Designing a minibinder against a Rieske 2Fe-2S domain

The chemical problem at this site is that greasy and charged groups sit side by side. The target, a Rieske 2Fe-2S domain-containing protein from Myxococcota, presents strands and loops where isoleucines and a proline lie among arginines, a glutamate and a serine. A binder has to cover nonpolar surface while compensating any polar group it takes away from water.

Target sequence: MTWHAVAKVGDVKRGDVLAVAVAGTDIVVGLDGDRYFATQRKCVHRGGDLVEGIISRGHIICPQHGWRFSTETGKTPEPSELCLVTYAVRVVEERIEVELKEGSECPPSA

Starting design, a helical minibinder of 69 residues: NPFLRGYAERMIPVYRRVVRESDNEELSNIARKLVRSNERYLSGEISEEKYVPLHRVFDGVFQILLAAQ

The predicted pose of the binder on its target:
Amino acid sequence: MTWHAVAKVGDVKRGDVLAVAVAGTDIVVGLDGDRYFATQRKCVHRGGDLVEGIISRGHIICPQHGWRFSTETGKTPEPSELCLVTYAVRVVEERIEVELKEGSECPPSA
Amino acid sequence: NPFLRGYAERMIPVYRRVVRESDNEELSNIARKLVRSNERYLSGEISEEKYVPLHRVFDGVFQILLAAQ
């Protein structure tokens, strides 16, 4: 079990996305309402950069074609089996930490 | 493209007002991103080719949220 400190709580504002490179993996960390989430940085649709994206209604929205992916599960309502990789996130004191063991690809909607 | 640059300049204060005045956090957040993207275009940080699709997505979300308010 390997957790990496990627940011401090104050570095990520509600509705914002931060790009972080962790152990050779490019990810984004965001705050969706009160819940921190982390996903792969590159959009799985056509390679848009999710750091440029929007968080809205439980989804991160890619700026290239507007595809939405659940910040919780990585699933998209688009007619596609494409799924965004998500990573476990925790806050320890004021540190945001991410576990780079890939979560399940396309975990079930909670 | 002087027409697109003029548009971007005019819209920044509109979006900034929403950032300052809206009690809808989601609308305020998207407005803030719209300010930033327009500023990045005007400064030359991003090209027209990158700006246009990004702005279309962002403003589209903004208009939907605005209408639902």

All structures and outcomes here are computed, so they describe how good an interface is predicted to be, with no experiment behind them. Changes are always in the binder, and each mutant is built on and compared with the running best, initially the starting design.

The first mutant, I30Y's tyrosine paired with an arginine as I30→Y/A68→R, is disfavored by the calculation. Originally, I30 in helix 2 rests against target I54, and A68 in helix 3 just grazes target R57. The mutant cannot be placed reliably on the target, so there are no new contacts to show which change is responsible.

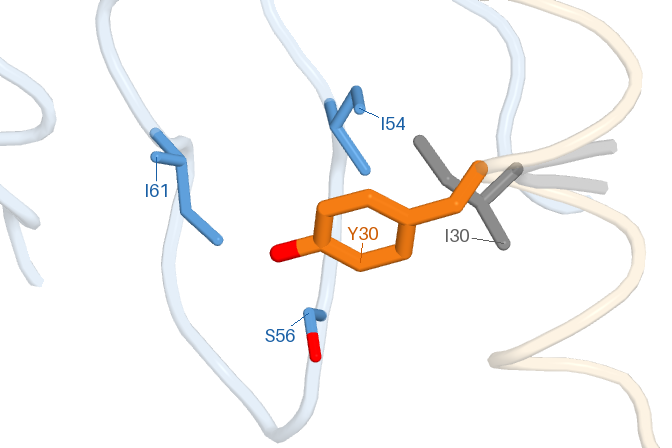
I30→Y beside target I54, S56 and I61, with the old side chain in gray, the new one in orange and target residues in blue. Here and below, any dashes link polar atoms that lie close in one sampled model; the text goes by what most predictions agree on, which may be fewer bonds.

I64→E is strongly favored. The isoleucine, on helix 3, has no lasting contact with the target, whereas the glutamate forms salt bridges with target R57 and R68. The likely gain comes from putting negative charge within reach of these arginines. This mutant becomes the running best.

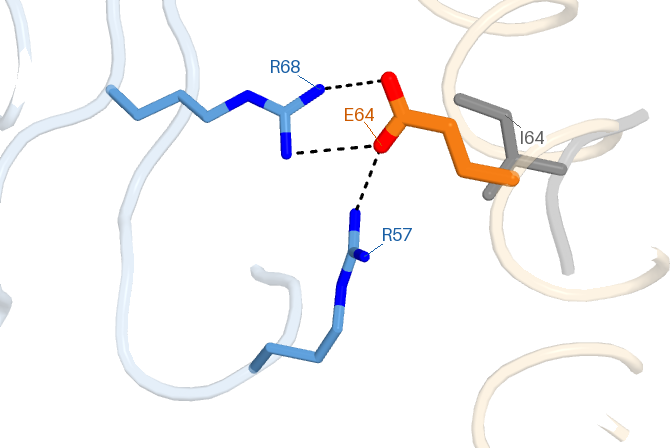
I64→E with target R57 and R68.

V61→W, also on helix 3, is strongly disfavored. Valine sits against target I54. Tryptophan keeps that contact, reaches target I61 and S56, and hydrogen bonds to the serine, while binder V57 picks up target H65. However, binder E64 loses its salt bridges. The bulky ring probably disturbs that pairing, and the extra contacts do not make up for it.

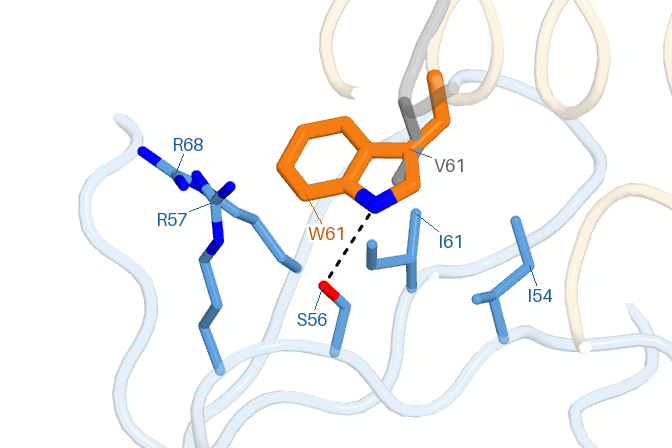
V61→W among target I54, S56, R57, I61 and R68.

With E25→I/I30→Y in helix 2, the calculation strongly disfavors the design. The tyrosine touches target G15 and I54 and hydrogen bonds to the backbone of target I55, and binder R32 and K33 gain polar contacts. Against that, position 25 gives up its salt bridge to target R14, and binder E26 loses its hold on target S56 and the R57 backbone. Those losses may outweigh the gains, though neither change can be blamed alone.

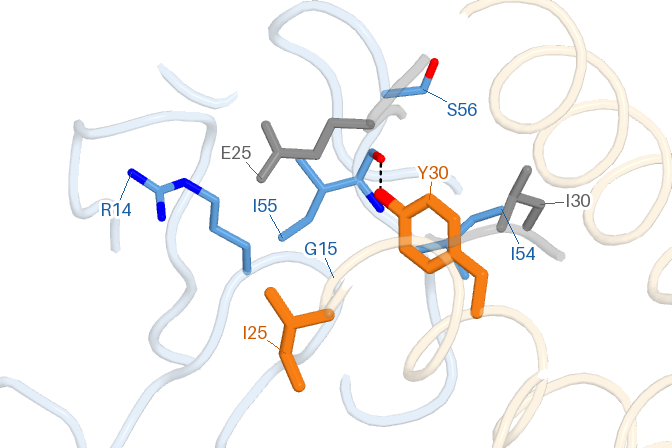
E25→I/I30→Y with target R14, G15, I54, I55 and S56.

The pair N29→Y/F58→W is strongly disfavored. Position 29 in helix 2 only brushes target R14 with either side chain. In helix 3, tryptophan retains the phenylalanine's contact with target I54, lies against target E52 and hydrogen bonds to its backbone. Binder L54 also reaches E52, while binder K33 loses its salt bridge to target D16. These contacts do not readily explain so large a drop.

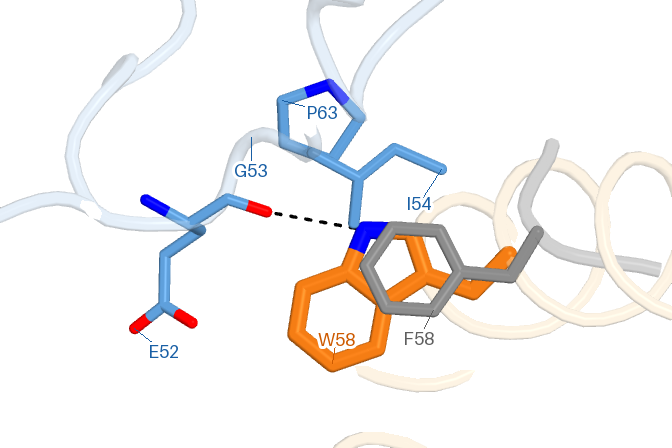
F58→W near target E52, G53, I54 and P63.

K50→I is disfavored by the calculation. This helix 3 lysine forms a salt bridge with target E52, and isoleucine makes no persistent contact in its place. Binder V57 gains a contact with target H65, but the lost charge pair appears to matter more.

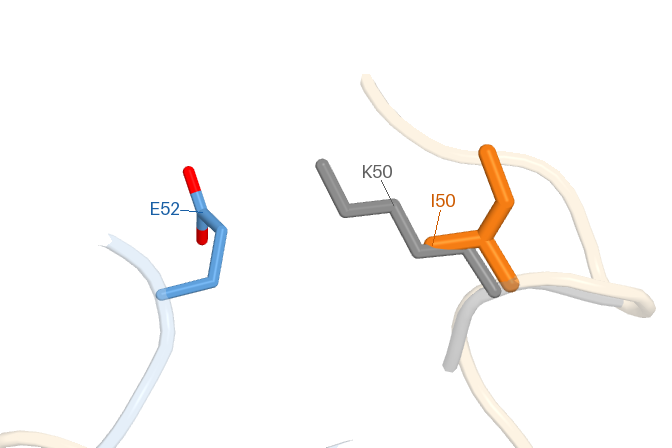
K50→I and target E52.

Changing E26→Q in helix 2 gives a strongly disfavored mutant. The glutamate lies against target S56 and hydrogen bonds both to it and to the backbone of target R57, while glutamine hardly reaches either. The side chains are nearly the same size, which points to chemistry as the cause. A carboxylate accepts hydrogen bonds at both oxygens, whereas an amide swaps one for a donor and drops the charge.

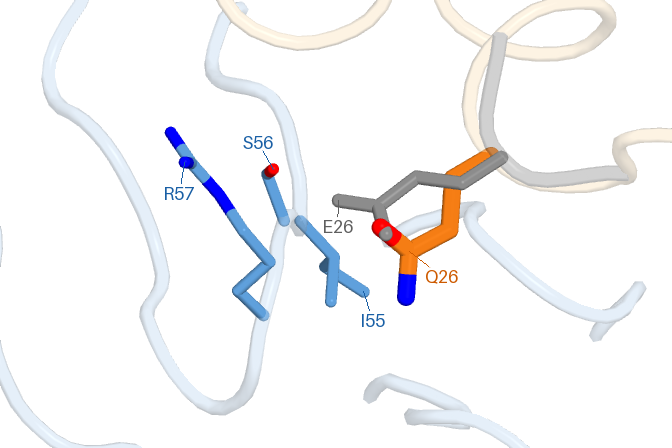
E26→Q beside target I55, S56 and R57.

R40→H is neither favored nor disfavored. Arginine reaches from helix 2 to form a salt bridge with target E52, and histidine has no stable contact. This bridge seems dispensable, perhaps because binder K50 pairs with the same glutamate. The running best keeps R40.

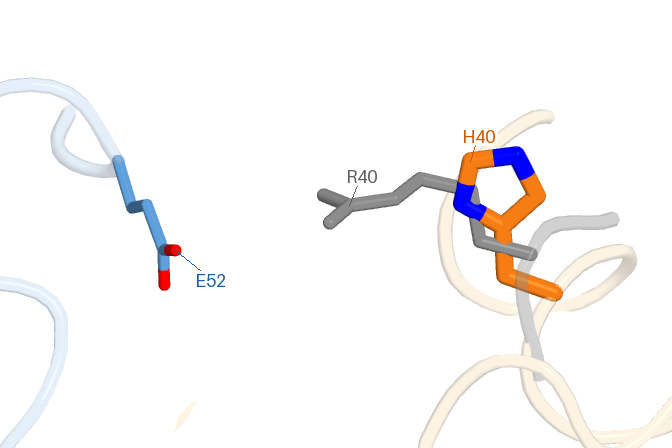
R40→H and target E52.

For A8→V, the calculation shows no real preference. The position is in helix 1, and neither side chain engages the target, which fits the neutral result. Alanine stays.

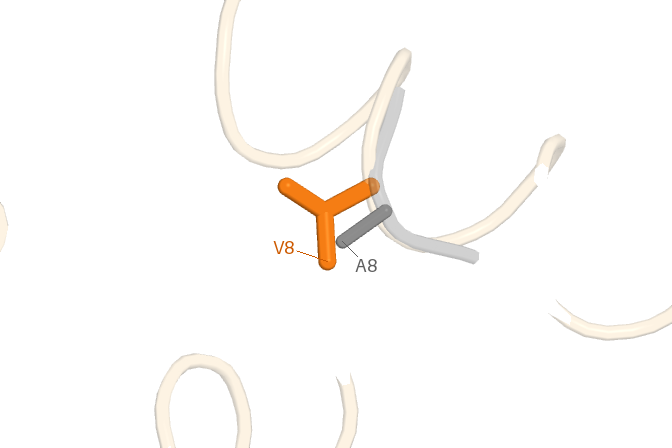
A8→V, with no target residue near enough to draw.

K50→N/V57→W comes out strongly disfavored. It removes the lysine that pairs with target E52 and enlarges a helix 3 valine that nestles against target P63 and G66. No trustworthy binding arrangement emerges. Tryptophan may be too large for that spot, but losing the lysine could also contribute.

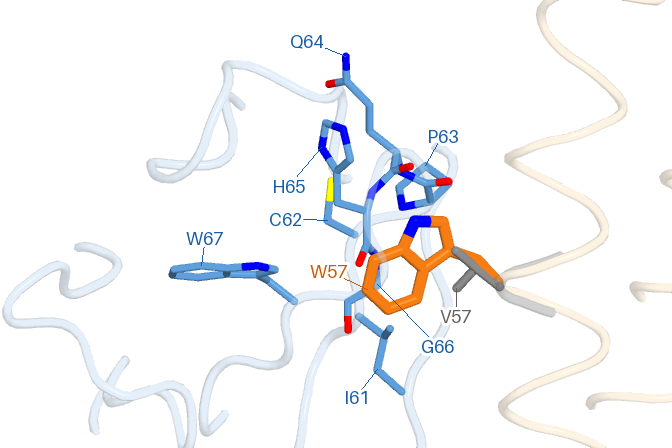
V57→W, laid onto the earlier design's pose, with the target stretch from I61 to W67.

S28→A/L54→Q is favored by the calculation. Position 28 has no sustained target contact before or after. On helix 3, leucine leans on target P63, while glutamine only skims P63 and target E52, so the contacts do not explain the gain. Alanine may stabilize helix 2, or glutamine may suit a partly exposed edge, but the effects are not separated. Both changes join E64 in the running best.

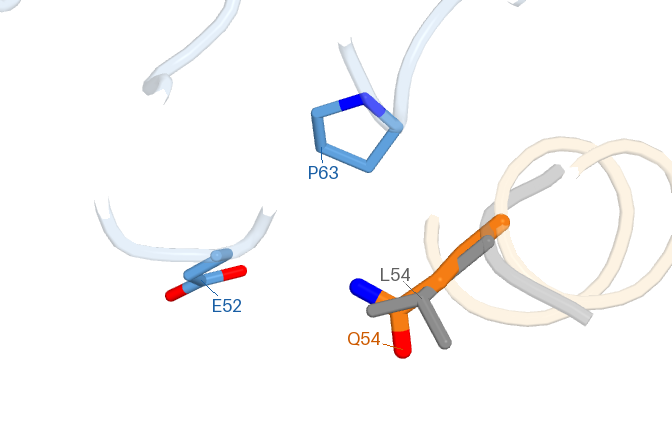
L54→Q with target E52 and P63.

The helix 2 combination E25→M/K33→L is disfavored. The salt bridges from E25 to target R14 and from K33 to target D16 disappear, and leucine makes only glancing contact with target G53 and I54. Binder E26 also loses its hydrogen bond and packing with target S56, an indirect effect that could account for some of the cost.

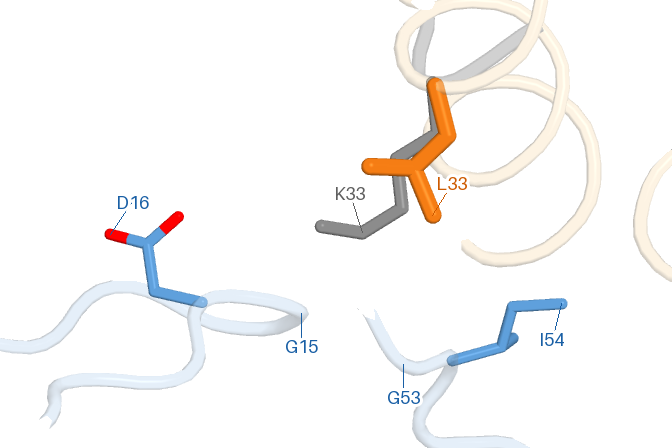
K33→L near target G15, D16, G53 and I54.

K33→M on its own leaves the prediction about level. Methionine preserves the lysine's packing against target I54 but cannot form its salt bridge with target D16. Binder E25 and N29 also lose some contact with target R14. The charge at position 33 therefore looks optional, although the change is not carried forward.

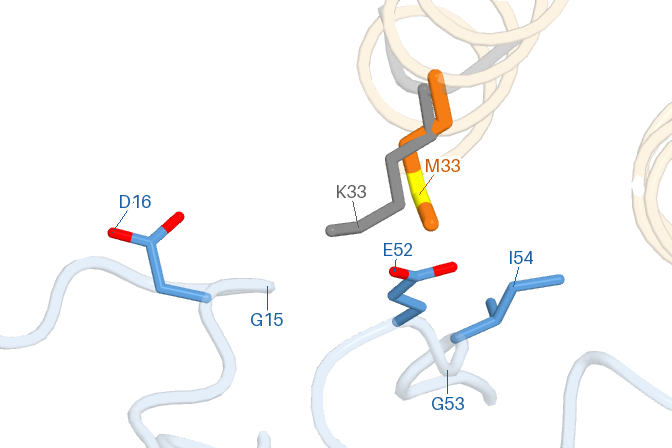
K33→M with target G15, D16, E52, G53 and I54.

R40→G makes no appreciable difference to the calculation. In the current running best, the arginine only brushes target E52. Glycine gives that up, and binder V61 gains a contact with target I61. As with histidine, the side chain here appears to matter little, and R40 is retained.

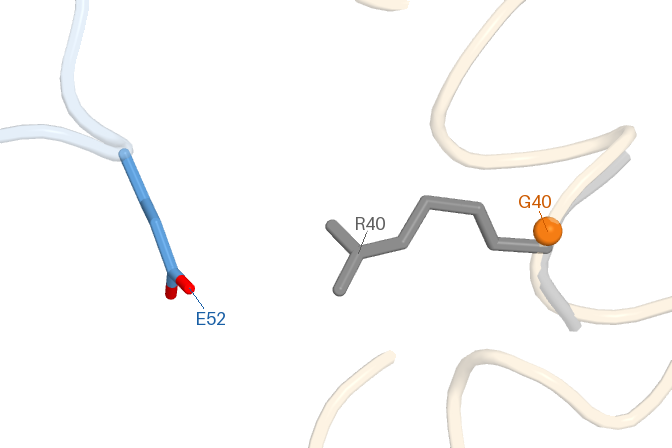
R40→G and target E52.

The mutant E26→R/V57→M is strongly disfavored. Beforehand, E26 hydrogen bonds to target S56 and the R57 backbone, and V57 fits against target P63, H65 and G66. Afterward, the binder's placement is too uncertain to assign contacts. Given the glutamine result, reversing the charge at position 26 is a plausible cause, but methionine may add its own penalty.

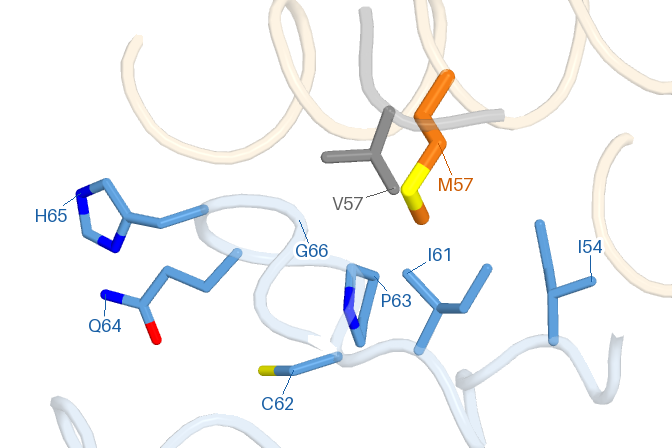
V57→M with target I54 and the stretch from I61 to G66.

With K33→A/L65→V, the calculation favors the mutant. Alanine loses the salt bridge to target D16 and scarcely reaches target I54. In helix 3, leucine's packing against target R57 gives way to light contact between valine and target S56 and R57. Meanwhile, binder V61 gains packing against target I61. Smaller side chains may let the helices settle more comfortably, though neither change is tested alone. Both enter the running best.

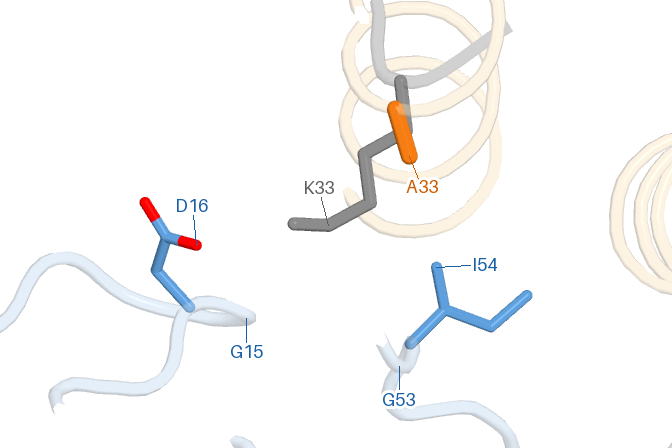
K33→A near target G15, D16, G53 and I54.

E26→F is strongly disfavored by the calculation. The ring lies against target S56 and R57 but cannot make the glutamate's hydrogen bonds. Covering the same surface is apparently no substitute for satisfying its polar groups.

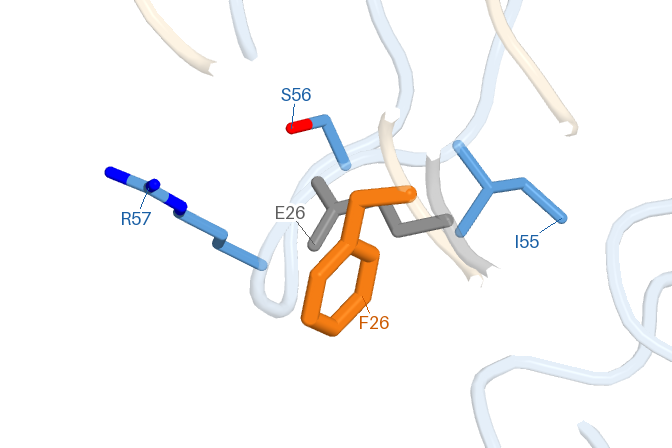
E26→F beside target I55, S56 and R57.

Together, E25→Y/E26→R are strongly disfavored. Tyrosine still rests on target R14, without the salt bridge. Arginine at position 26 loses the hydrogen bonds and only grazes target R57. A positively charged donor is probably a poor match where an acceptor sat, in line with the other replacements of E26, although this pair does not isolate it.

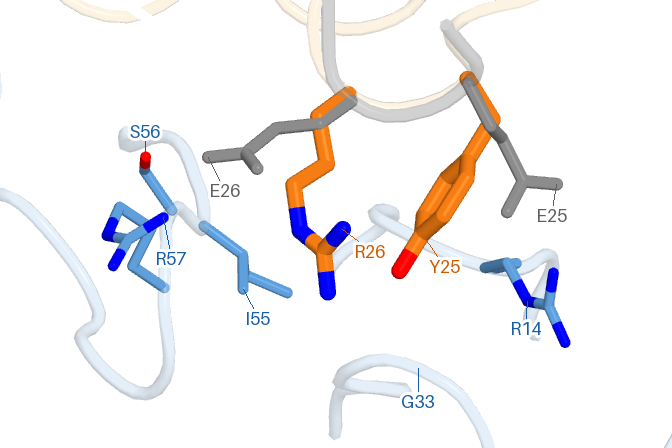
E25→Y/E26→R with target R14, I55, S56 and R57.

E25→H is roughly neutral. Glutamate packs against target R14 and forms a salt bridge with it, while histidine makes only marginal contact. That bridge thus seems unnecessary, which suggests that the earlier pairs involving position 25 suffer for reasons beyond its loss. E25 remains.

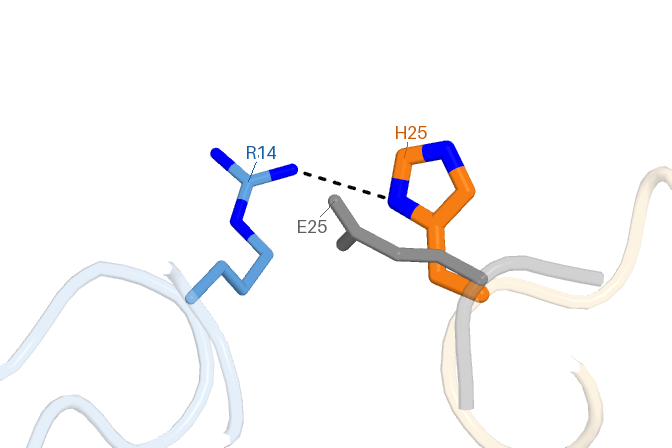
E25→H and target R14.

The best design overall carries S28→A/K33→A/L54→Q/I64→E/L65→V. The calculation strongly favors it over the start, and its interface is predicted with confidence.

Final sequence: NPFLRGYAERMIPVYRRVVRESDNEELANIARALVRSNERYLSGEISEEKYVPQHRVFDGVFQEVLAAQ

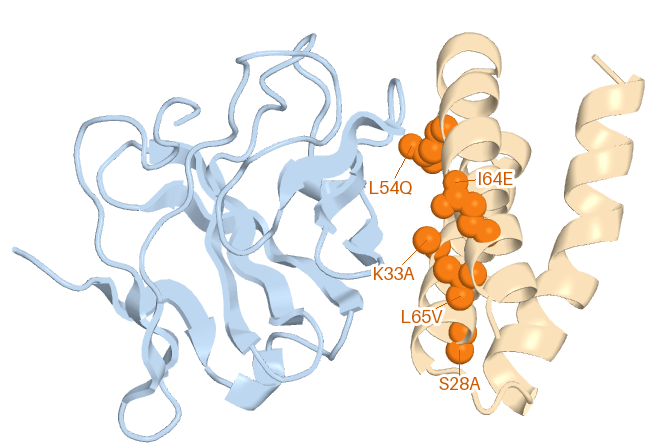
The whole final complex, with the target in pale blue, the binder in pale orange and side chains that differ from the start as orange spheres.

What the predictions favor against this target is a compact nonpolar center flanked by well-placed charges. Binder V57, F58 and V61 on helix 3 cover the patch around target I54, I61 and P63. The clearest preferences are for glutamate at binder position 26, accepting hydrogen bonds from target S56 and the R57 backbone, and glutamate at 64, pairing with target R57 and R68. Lysine at 50, facing target E52, is also preferred. The salt bridges from binder positions 25, 33 and 40 can each be given up at little predicted cost. Alanine at 28 with glutamine at 54, and alanine at 33 with valine at 65, are supported only as pairs.

The predictions argue against replacing binder E26, even with glutamine, and against tryptophan at 61. Larger aromatics at binder positions 30, 57 and 58 also deserve caution, though they appear only alongside other changes. On this surface, extra packing is disfavored when it comes at the expense of the polar contacts made by binder E26 or E64.